Client: What surface of the target does this nanobody cover?

Consultant: A mostly helical face of BsaR, a type III secretion system protein from bacteria. It offers a hydrophobic patch, a neighboring row of acidic and polar side chains, and a proline-rich loop. The structures we discuss, and every verdict on whether binding rises, falls or holds, come from computation rather than measurement.

Client: Here is the target sequence: MDLATLVTEGMKLIGRGDLVPEGSSLDNHSTISLSLGEQQVIHIAVVDEYPVIWTPLQTDLPALRPEVKGGLLDILTEEPAPLFYPGSPALRQTDNGAELVGCFSHNAVSGAEPFVQALDQFVRLSQQCHTLILRG

And here is the starting nanobody: EVQLVESGGGVVQPGGSLRLSCAASGSVSRNSIMAWYRQAPGKQRELVALIFSALGPTSADSVKGRFTISRVNAKDTVYLQMNSLRPEDTALYYCYMNNVAGDRVDQYWGQGTLVTVSS

A model of the two together, with the target as the first chain:
């Protein structure tokens, strides 16, 4: 099942078919952007043949205090994430700030249910990261 | 290993309400999906409602507006609030969990709790 079909079917499964662009076919060469709240946007695309998901964290990693960086590490290592290759989403620093980024495992893209389960975990981890950064 | 135990089923008049409970015990992951399914006599098991950890709840079209799933993470318990019950809601209701543990994603089912809607 291609990535665009997974996003479409996944959004329908969670009752958010309204987030899928109406009357258009998403393709595997475009970035799909999901607005899951007023300030949270999730991006999904095929990057170098890998199915990737990412979200801006609206901060710069070098600017964070050590205890906040430690808390981010705890969030990302506390539970297994077998729906992400190689086992967890990661933090990366870009020119536009820090991002949480994940690569969907083969199992995660095998159907709508595992895909939404992966998406759900990514969203939850993202929310935990945002909360920690705001408090820190 | 996770075990699921449902409760709250019973006999109720059309238009009535029931609240089903499902208690999960064992190694419940924060990245678990919990759901209610039902199976009426002579029919296939069907999804009633789902709840995710971050994406929140959804209900099947046939029960939307009448049934609401909710979750209390501190108790590893999921509920199904069933309002405006109809005779066609008569079924055996099953709790379901898709749990992430280690490198595995495992599925668990409860034994079911019977709901009968009759005048």
């Amino acid at each position: 099942m291609d990535l665009a079909t997974l996003v479409t079917e996944g959004m329908k499964l969670i009752g958010r078919g309204d987030l899928v662009p109406e009357g258009s076919s998403l393709d595997n060469h475009s970035t799909i952007s999901l607005s899951l709240g007023e300030q949270q946007v999730i991006h999904i695309a095929v990057v170098d043949e890998y199915p990737v998901i990412w979200t801006p964290l609206q901060t710069d990693l070098p600017a964070l205090r050590p205890e906040v960086k430690g808390g981010l590490l705890d969030i990302l290592t506390e539970e297994p994430a077998p729906l992400f290759y190689p086992g967890s989403p990661a933090l990366r620093q870009t020119d536009n700030g820090a991002e949480l980024v994940g690569c969907f495992s083969h199992n995660a893209v095998s159907g709508a249910e595992p895909f939404v389960q992966a998406l759900d975990q990514f969203v939850r981890l993202s929310q935990q990261c945002h909360t920690l950064i705001l408090r820190g | 290993e996770v075990q699921l135990v449902e409760s709250g089923g019973g006999v109720v008049q059309p238009g009535g309400s029931l609240r089903l409970s499902c208690a999960a015990s064992g190694s419940v992951s924060r990245n678990s999906i919990m759901a209610w399914y039902r199976q009426a006599p002579g029919k296939q098991r069907e999804l009633v409602a789902l709840i995710f950890s971050a994406l929140g709840p959804t209900s099947a079209d046939s029960v939307k507006g009448r049934f609401t799933i909710s979750r209390v993470n501190a108790k590893d318990t999921v509920y199904l609030q069933m309002n405006s019950l109809r005779p066609e809601d008569t079924a055996l209701y099953y709790c379901y969990m898709n749990n992430v543990a280690g490198d595995r994603v495992d599925q668990y089912w409860g034994q079911g709790t019977l709901v009968t809607v009759s005048s």

How do they fit together?

Consultant: Counting sequentially along each chain, without antibody numbering, the binder's CDR2 lies over target Leu13, Ile14 and the helix around Asp120. CDR1 reaches target Glu78, Gln117 and Gln121, while CDR3 meets Glu113, Gln117 and Pro82. Each step is compared with the baseline, the best design so far.

Client: The first step is Thr58→Glu in CDR2, where the threonine rests against target Ile14. What happens?

Consultant: Computed binding goes down, and the variant has no reliable placement on the target. A charge may be unwelcome beside that hydrophobic side chain. Thr58 stays.

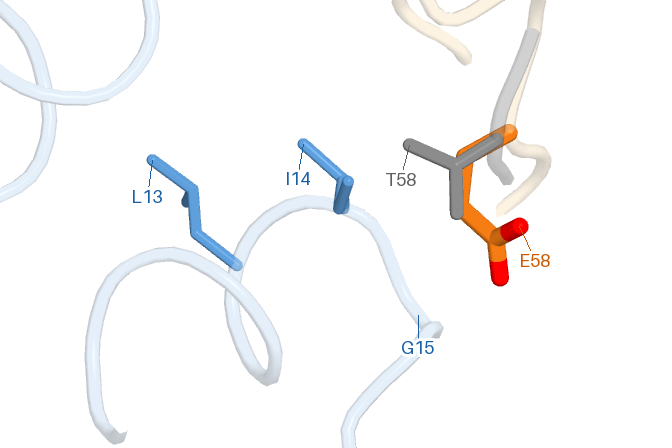
Thr58→Glu near target Leu13, Ile14 and Gly15, with the old side chain gray, the new one orange and target residues blue. These views use one predicted model apiece and draw its polar contacts as dashes; the text goes by what most predictions agree on, which may be fewer bonds.

Client: What about Ser53→Arg in CDR2? The serine hydrogen-bonds to target Asp120 and Arg124, and has a backbone bond to Asp120.

Consultant: Computed binding is essentially unchanged, so the baseline stands. Arginine keeps the backbone bond, loses the side-chain bonds and forms no salt bridge. Binder Arg30 also moves clear of the like-charged target Arg124. The serine's hydroxyl seems dispensable.

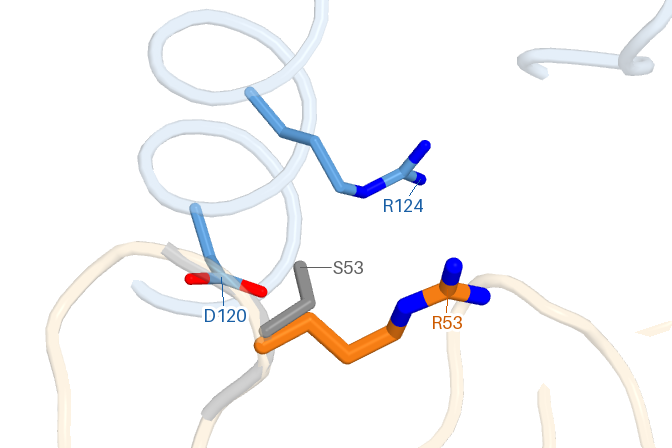
Ser53→Arg beside target Asp120 and Arg124.

Client: Next door is Ala54→Tyr. The alanine touches target Val123 and Arg124, with a backbone hydrogen bond to Asp120.

Consultant: Computed binding holds about level, and Ala54 remains. Tyrosine keeps those contacts and reaches target Gln127. However, binder Ser53 and Asn98 lose hydrogen bonds to target Arg124 and Glu113, respectively, and binder Leu55 leaves target Leu119. Gains and losses may cancel.

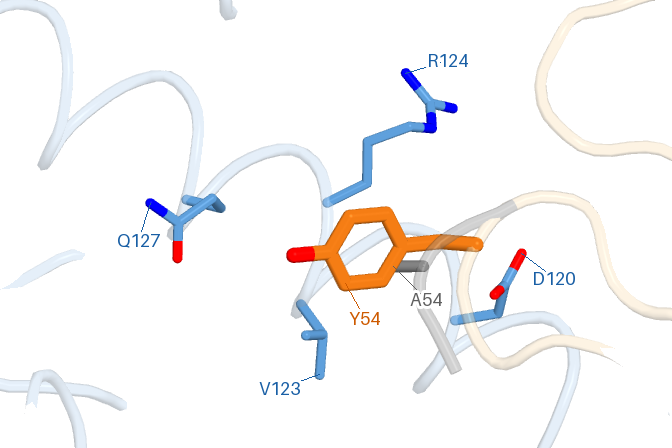
Ala54→Tyr with target Asp120, Val123, Arg124 and Gln127.

Client: And Phe52→Tyr/Ser53→Arg? The CDR2 phenylalanine lies against target Ile14, Val116 and Asp120, and the serine bonds to Asp120 and Arg124.

Consultant: The pair leaves computed binding much as it was, and neither is kept. Tyrosine covers the same residues, while arginine again retains only the backbone bond. Binder Arg30 gains a backbone hydrogen bond to target Arg124, but binder Tyr96 and Asn98 lose their bonds to target Glu113, perhaps offsetting it.

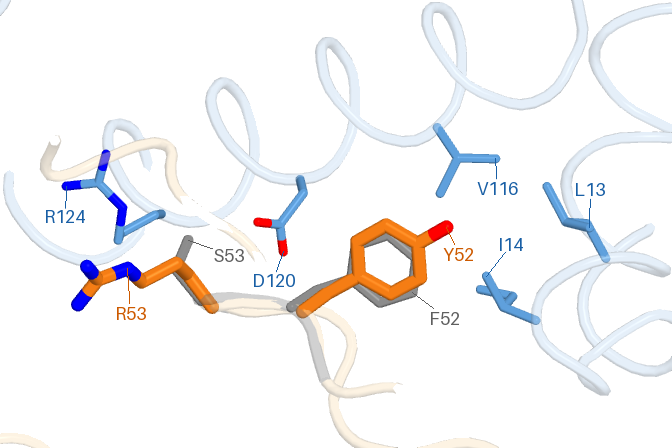
Phe52→Tyr/Ser53→Arg with target Leu13, Ile14, Val116, Asp120 and Arg124.

Client: What does Phe52→Tyr do alone, at that spot against target Ile14, Val116 and Asp120?

Consultant: There is no real shift in computed binding, so Phe52 stays. The ring keeps its partners, and the hydroxyl finds no hydrogen bond. The binder's bonds to target Glu113 disappear again, as does binder Leu50's contact with target Leu13. The shared aromatic ring is probably what counts here.

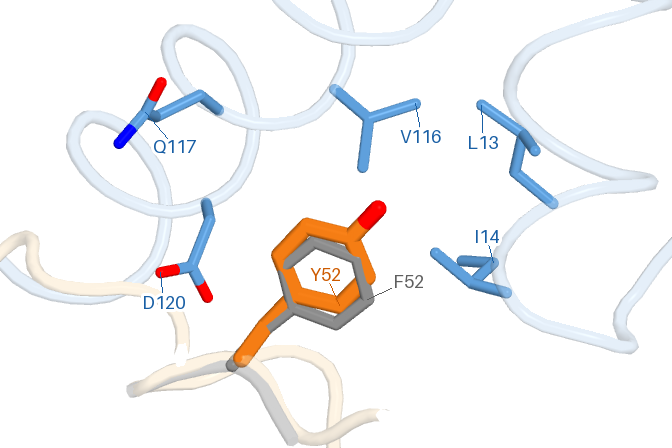
Phe52→Tyr among target Leu13, Ile14, Val116, Gln117 and Asp120.

Client: Now Leu55→Gly in CDR2. The leucine sits against target Ile14, Leu119 and Asp120, and its backbone bonds to Asp120.

Consultant: Computed binding goes down sharply, and no trustworthy complex emerges. Glycine probably leaves the hydrophobic patch uncovered and loosens the loop that holds target Asp120. The baseline keeps leucine.

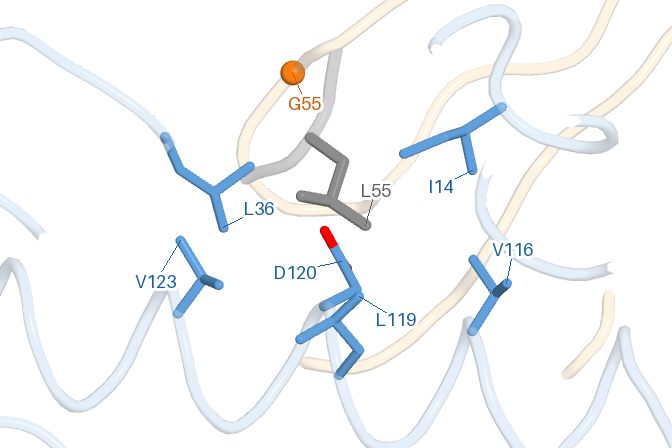
Leu55→Gly laid onto the earlier design's pose, with target Ile14, Leu36, Val116, Leu119, Asp120 and Val123.

Client: In CDR1, Arg30 forms a salt bridge with target Glu78 and lies near the positive Arg124. How does Arg30→Lys fare?

Consultant: Computed binding stays about the same. Lysine preserves the salt bridge and avoids the close approach to target Arg124, with no clear benefit. Either positive side chain appears to serve, and Arg30 is retained.

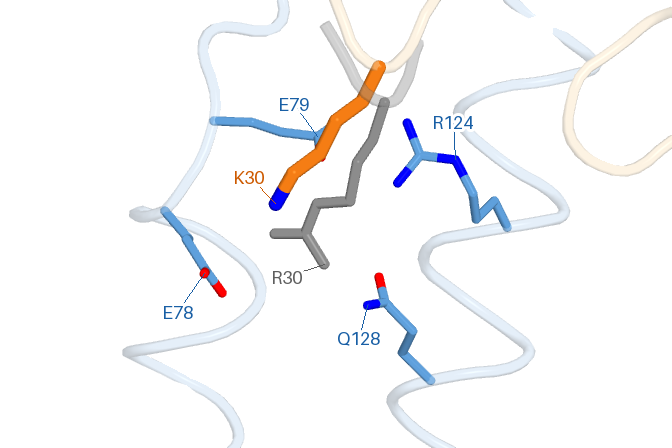
Arg30→Lys near target Glu78, Glu79, Arg124 and Gln128.

Client: Consider Asn31→Leu/Leu55→Ala. Asn31 in CDR1 touches and hydrogen-bonds to target Gln121, with a backbone bond to Gln117. Leu55 contacts target Ile14, Leu119 and Asp120.

Consultant: Down goes computed binding, by a large margin, and the binder's position becomes uncertain. One mutation removes a polar side chain and the other trims a hydrophobic one. The glycine result makes position 55 a suspect, but their shares cannot be separated. Both are dropped.

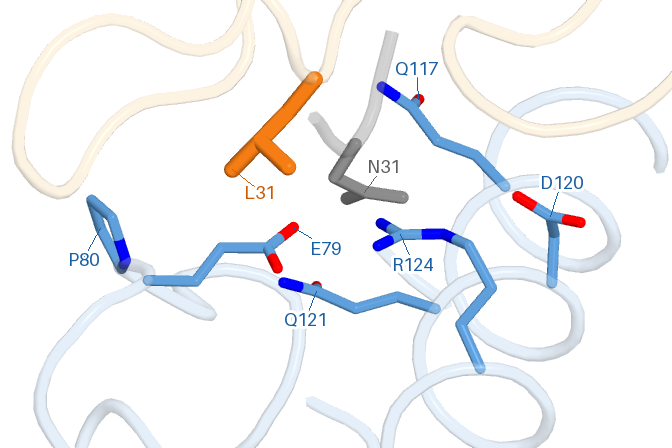
Asn31→Leu with target Glu79, Pro80, Gln117, Asp120, Gln121 and Arg124.

Client: What of Ser53→Pro, replacing the serine that bonds to target Asp120 and Arg124?

Consultant: Computed binding goes up, and this becomes the baseline. Proline nestles against target Asp120 and makes none of serine's hydrogen bonds. Its ring restricts the backbone, so it may hold CDR2 in a shape that suits the helix. That fits the arginine variant's hint that the hydroxyl is expendable.

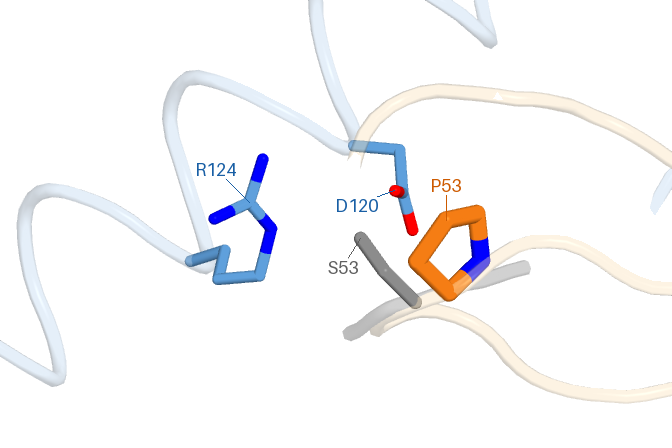
Ser53→Pro beside target Asp120 and Arg124.

Client: With Pro53 in place, the next step is Leu55→Phe. Leucine still touches target Ile14, Leu119 and Asp120.

Consultant: Computed binding hardly moves, so Leu55 stays. Phenylalanine keeps those contacts and the backbone bond, and adds target Leu36, Val116 and Val123, while binder Ala54 loses touch with target Arg124. The patch seems to need a substantial hydrophobic side chain, but leucine may already supply enough.

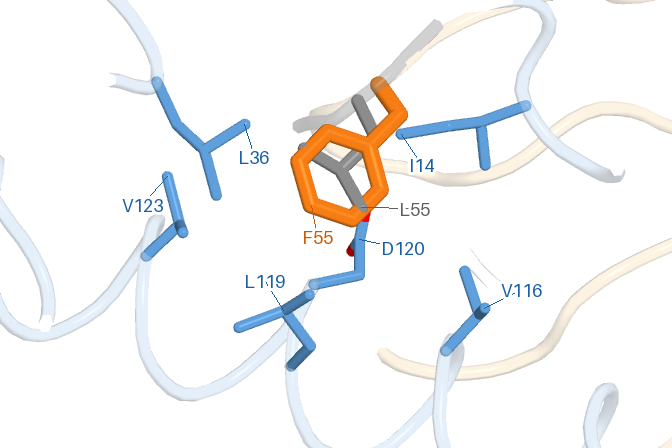
Leu55→Phe among target Ile14, Leu36, Val116, Leu119, Asp120 and Val123.

Client: In CDR3, how about Asn99→Gln/Val105→Tyr? Asn99 has no consistent target contact, and Val105 leans on target Leu83.

Consultant: Together they send computed binding down, and neither is adopted. Gln99 only grazes target Gln117. Tyr105 gives up Leu83 and hydrogen-bonds to Gln117, while binder Asn31 and Asn98 each lose a bond to that glutamine. The new bond may displace better ones, though neither mutation can be singled out.

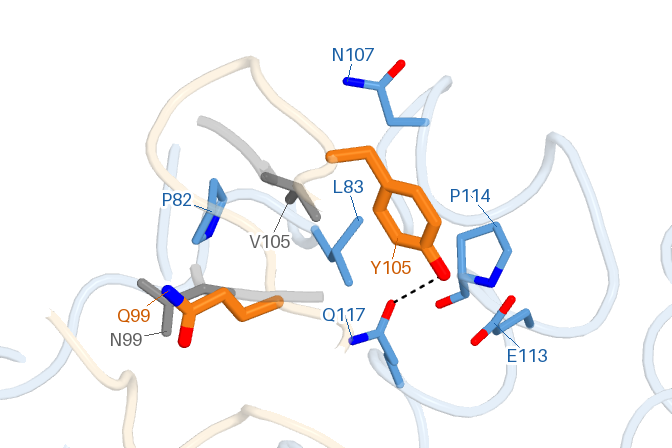
Asn99→Gln/Val105→Tyr with target Pro82, Leu83, Asn107, Glu113, Pro114 and Gln117.

Client: Ser32 in CDR1 just brushes target Gln117. What follows from Ser32→Phe?

Consultant: Computed binding goes down steeply, so serine remains. The ring also only brushes Gln117, and binder Arg30 loses a contact with target Glu79. These contacts do not explain so large a fall; the bulk might disturb the loop itself.

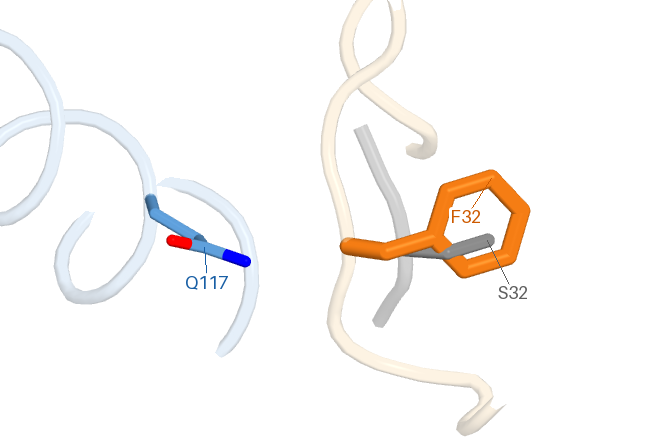
Ser32→Phe near target Gln117.

Client: And Asn98→Ser in CDR3? The asparagine hydrogen-bonds to target Glu113 and Gln117, and has a backbone bond to Gln117.

Consultant: With this mutation computed binding goes up, and Ser98 joins Pro53 in the baseline. Serine gives up Glu113 but holds Gln117 through both side chain and backbone. A shorter polar group may fit more comfortably against that glutamine.

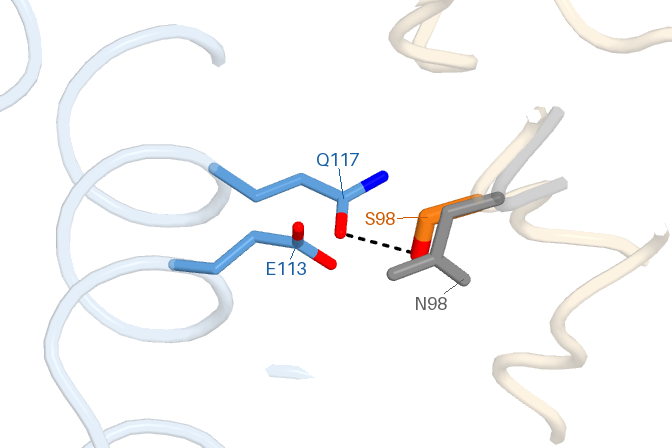
Asn98→Ser beside target Glu113 and Gln117.

Client: Then comes Thr58→Asn/Ala101→Asn. Thr58 rests on target Ile14, and Ala101 in CDR3 makes no lasting contact.

Consultant: Computed binding goes up, and both are carried forward. Asn58 keeps Ile14, adds target Gly15 and hydrogen-bonds to the backbone of target Leu13. Asn101 remains without a steady partner. A neutral amide can donate a hydrogen bond, which the earlier glutamate ordinarily cannot. That makes position 58 the plausible contributor, although the pair is never separated.

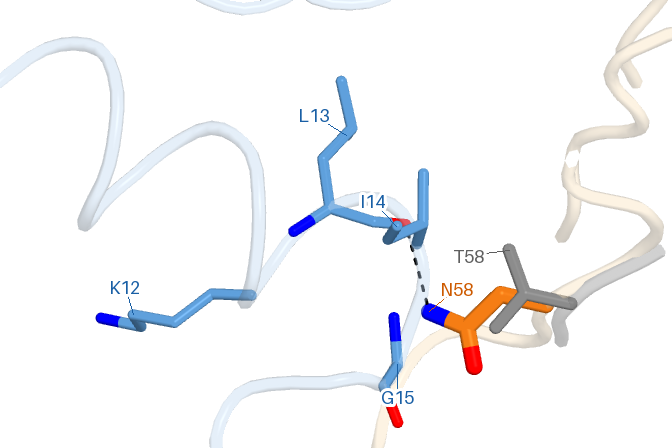
Thr58→Asn with target Lys12, Leu13, Ile14 and Gly15.

Client: What about Ser98→Val/Gly102→His in CDR3? Ser98 bonds to target Gln117, and Gly102 skims target Pro80 and Pro82.

Consultant: Computed binding goes a long way down, and both are discarded. Val98 loses the Gln117 bonds and scarcely reaches target Glu113. Binder Phe52 also leaves Gln117, and binder Tyr96 lets go of Glu113. His102 gains a backbone bond to target Asn107, and other contacts form, including binder Asn31 to target Arg124. Losing the hold on Gln117 probably outweighs these, but replacing a flexible glycine could also matter.

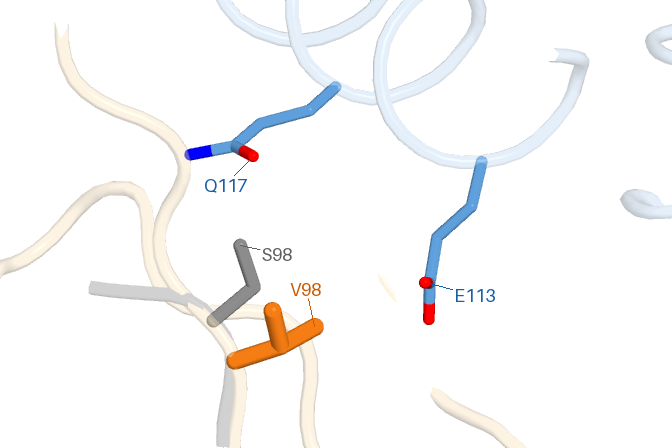
Ser98→Val beside target Glu113 and Gln117.

Client: And Val28→Ile/Val105→Tyr? Val28 in CDR1 has no regular target contact, while Val105 touches target Leu83.

Consultant: Here computed binding goes down, leaving the baseline as it is. Ile28 still has no steady contact, and Tyr105 trades Leu83 for target Pro114. Both variants carrying this tyrosine lose Leu83 and fare worse, which suggests valine fits better, though tyrosine never appears alone.

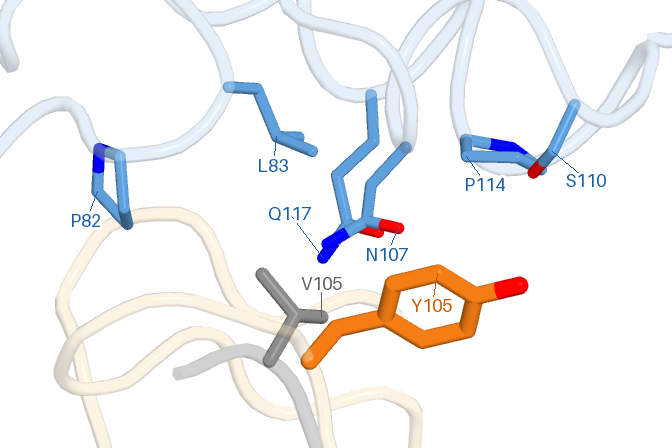
Val105→Tyr with target Pro82, Leu83, Asn107, Ser110, Pro114 and Gln117.

Client: Which design is best overall?

Consultant: The one carrying Ser53→Pro/Thr58→Asn/Asn98→Ser/Ala101→Asn. Its computed binding is far above the starting design's, and its interface is confidently modelled, though real binding is unknown. Its sequence is: EVQLVESGGGVVQPGGSLRLSCAASGSVSRNSIMAWYRQAPGKQRELVALIFPALGPNSADSVKGRFTISRVNAKDTVYLQMNSLRPEDTALYYCYMSNVNGDRVDQYWGQGTLVTVSS

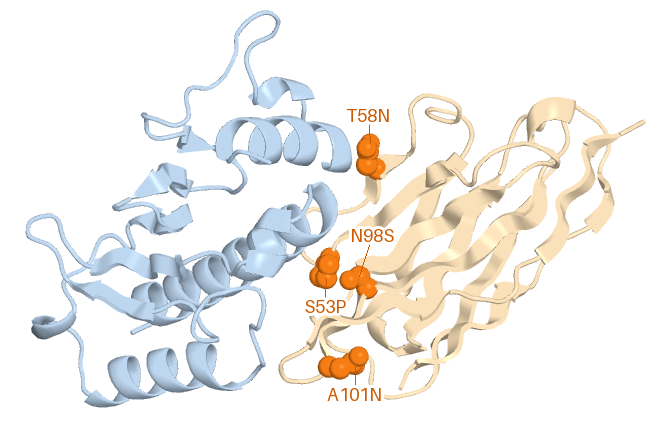
The whole final complex, with the target pale blue, the binder pale orange and the side chains that differ from the start as orange spheres.

Client: So what does this target want from a binder?

Consultant: The predictions favor hydrophobic cover around target Ile14, Val116 and Leu119, from an aromatic ring at binder position 52 and leucine or phenylalanine at 55. They favor proline at 53, with the backbone of 54 and 55 bonding to target Asp120. Target Gln117 is best served by a small polar side chain at binder position 98, alongside Asn31, which also bonds to target Gln121. The best design has a positive charge at 30 facing target Glu78, a neutral amide at 58 reaching the target's Leu13 backbone, and valine at 105 against target Leu83.

The predictions argue against glycine at binder position 55, glutamate at 58 and phenylalanine at 32. Less firmly, because they come only in pairs, they discourage valine at 98 and tyrosine at 105. Extra bulk at 54 or 55 adds contacts without improving predicted binding.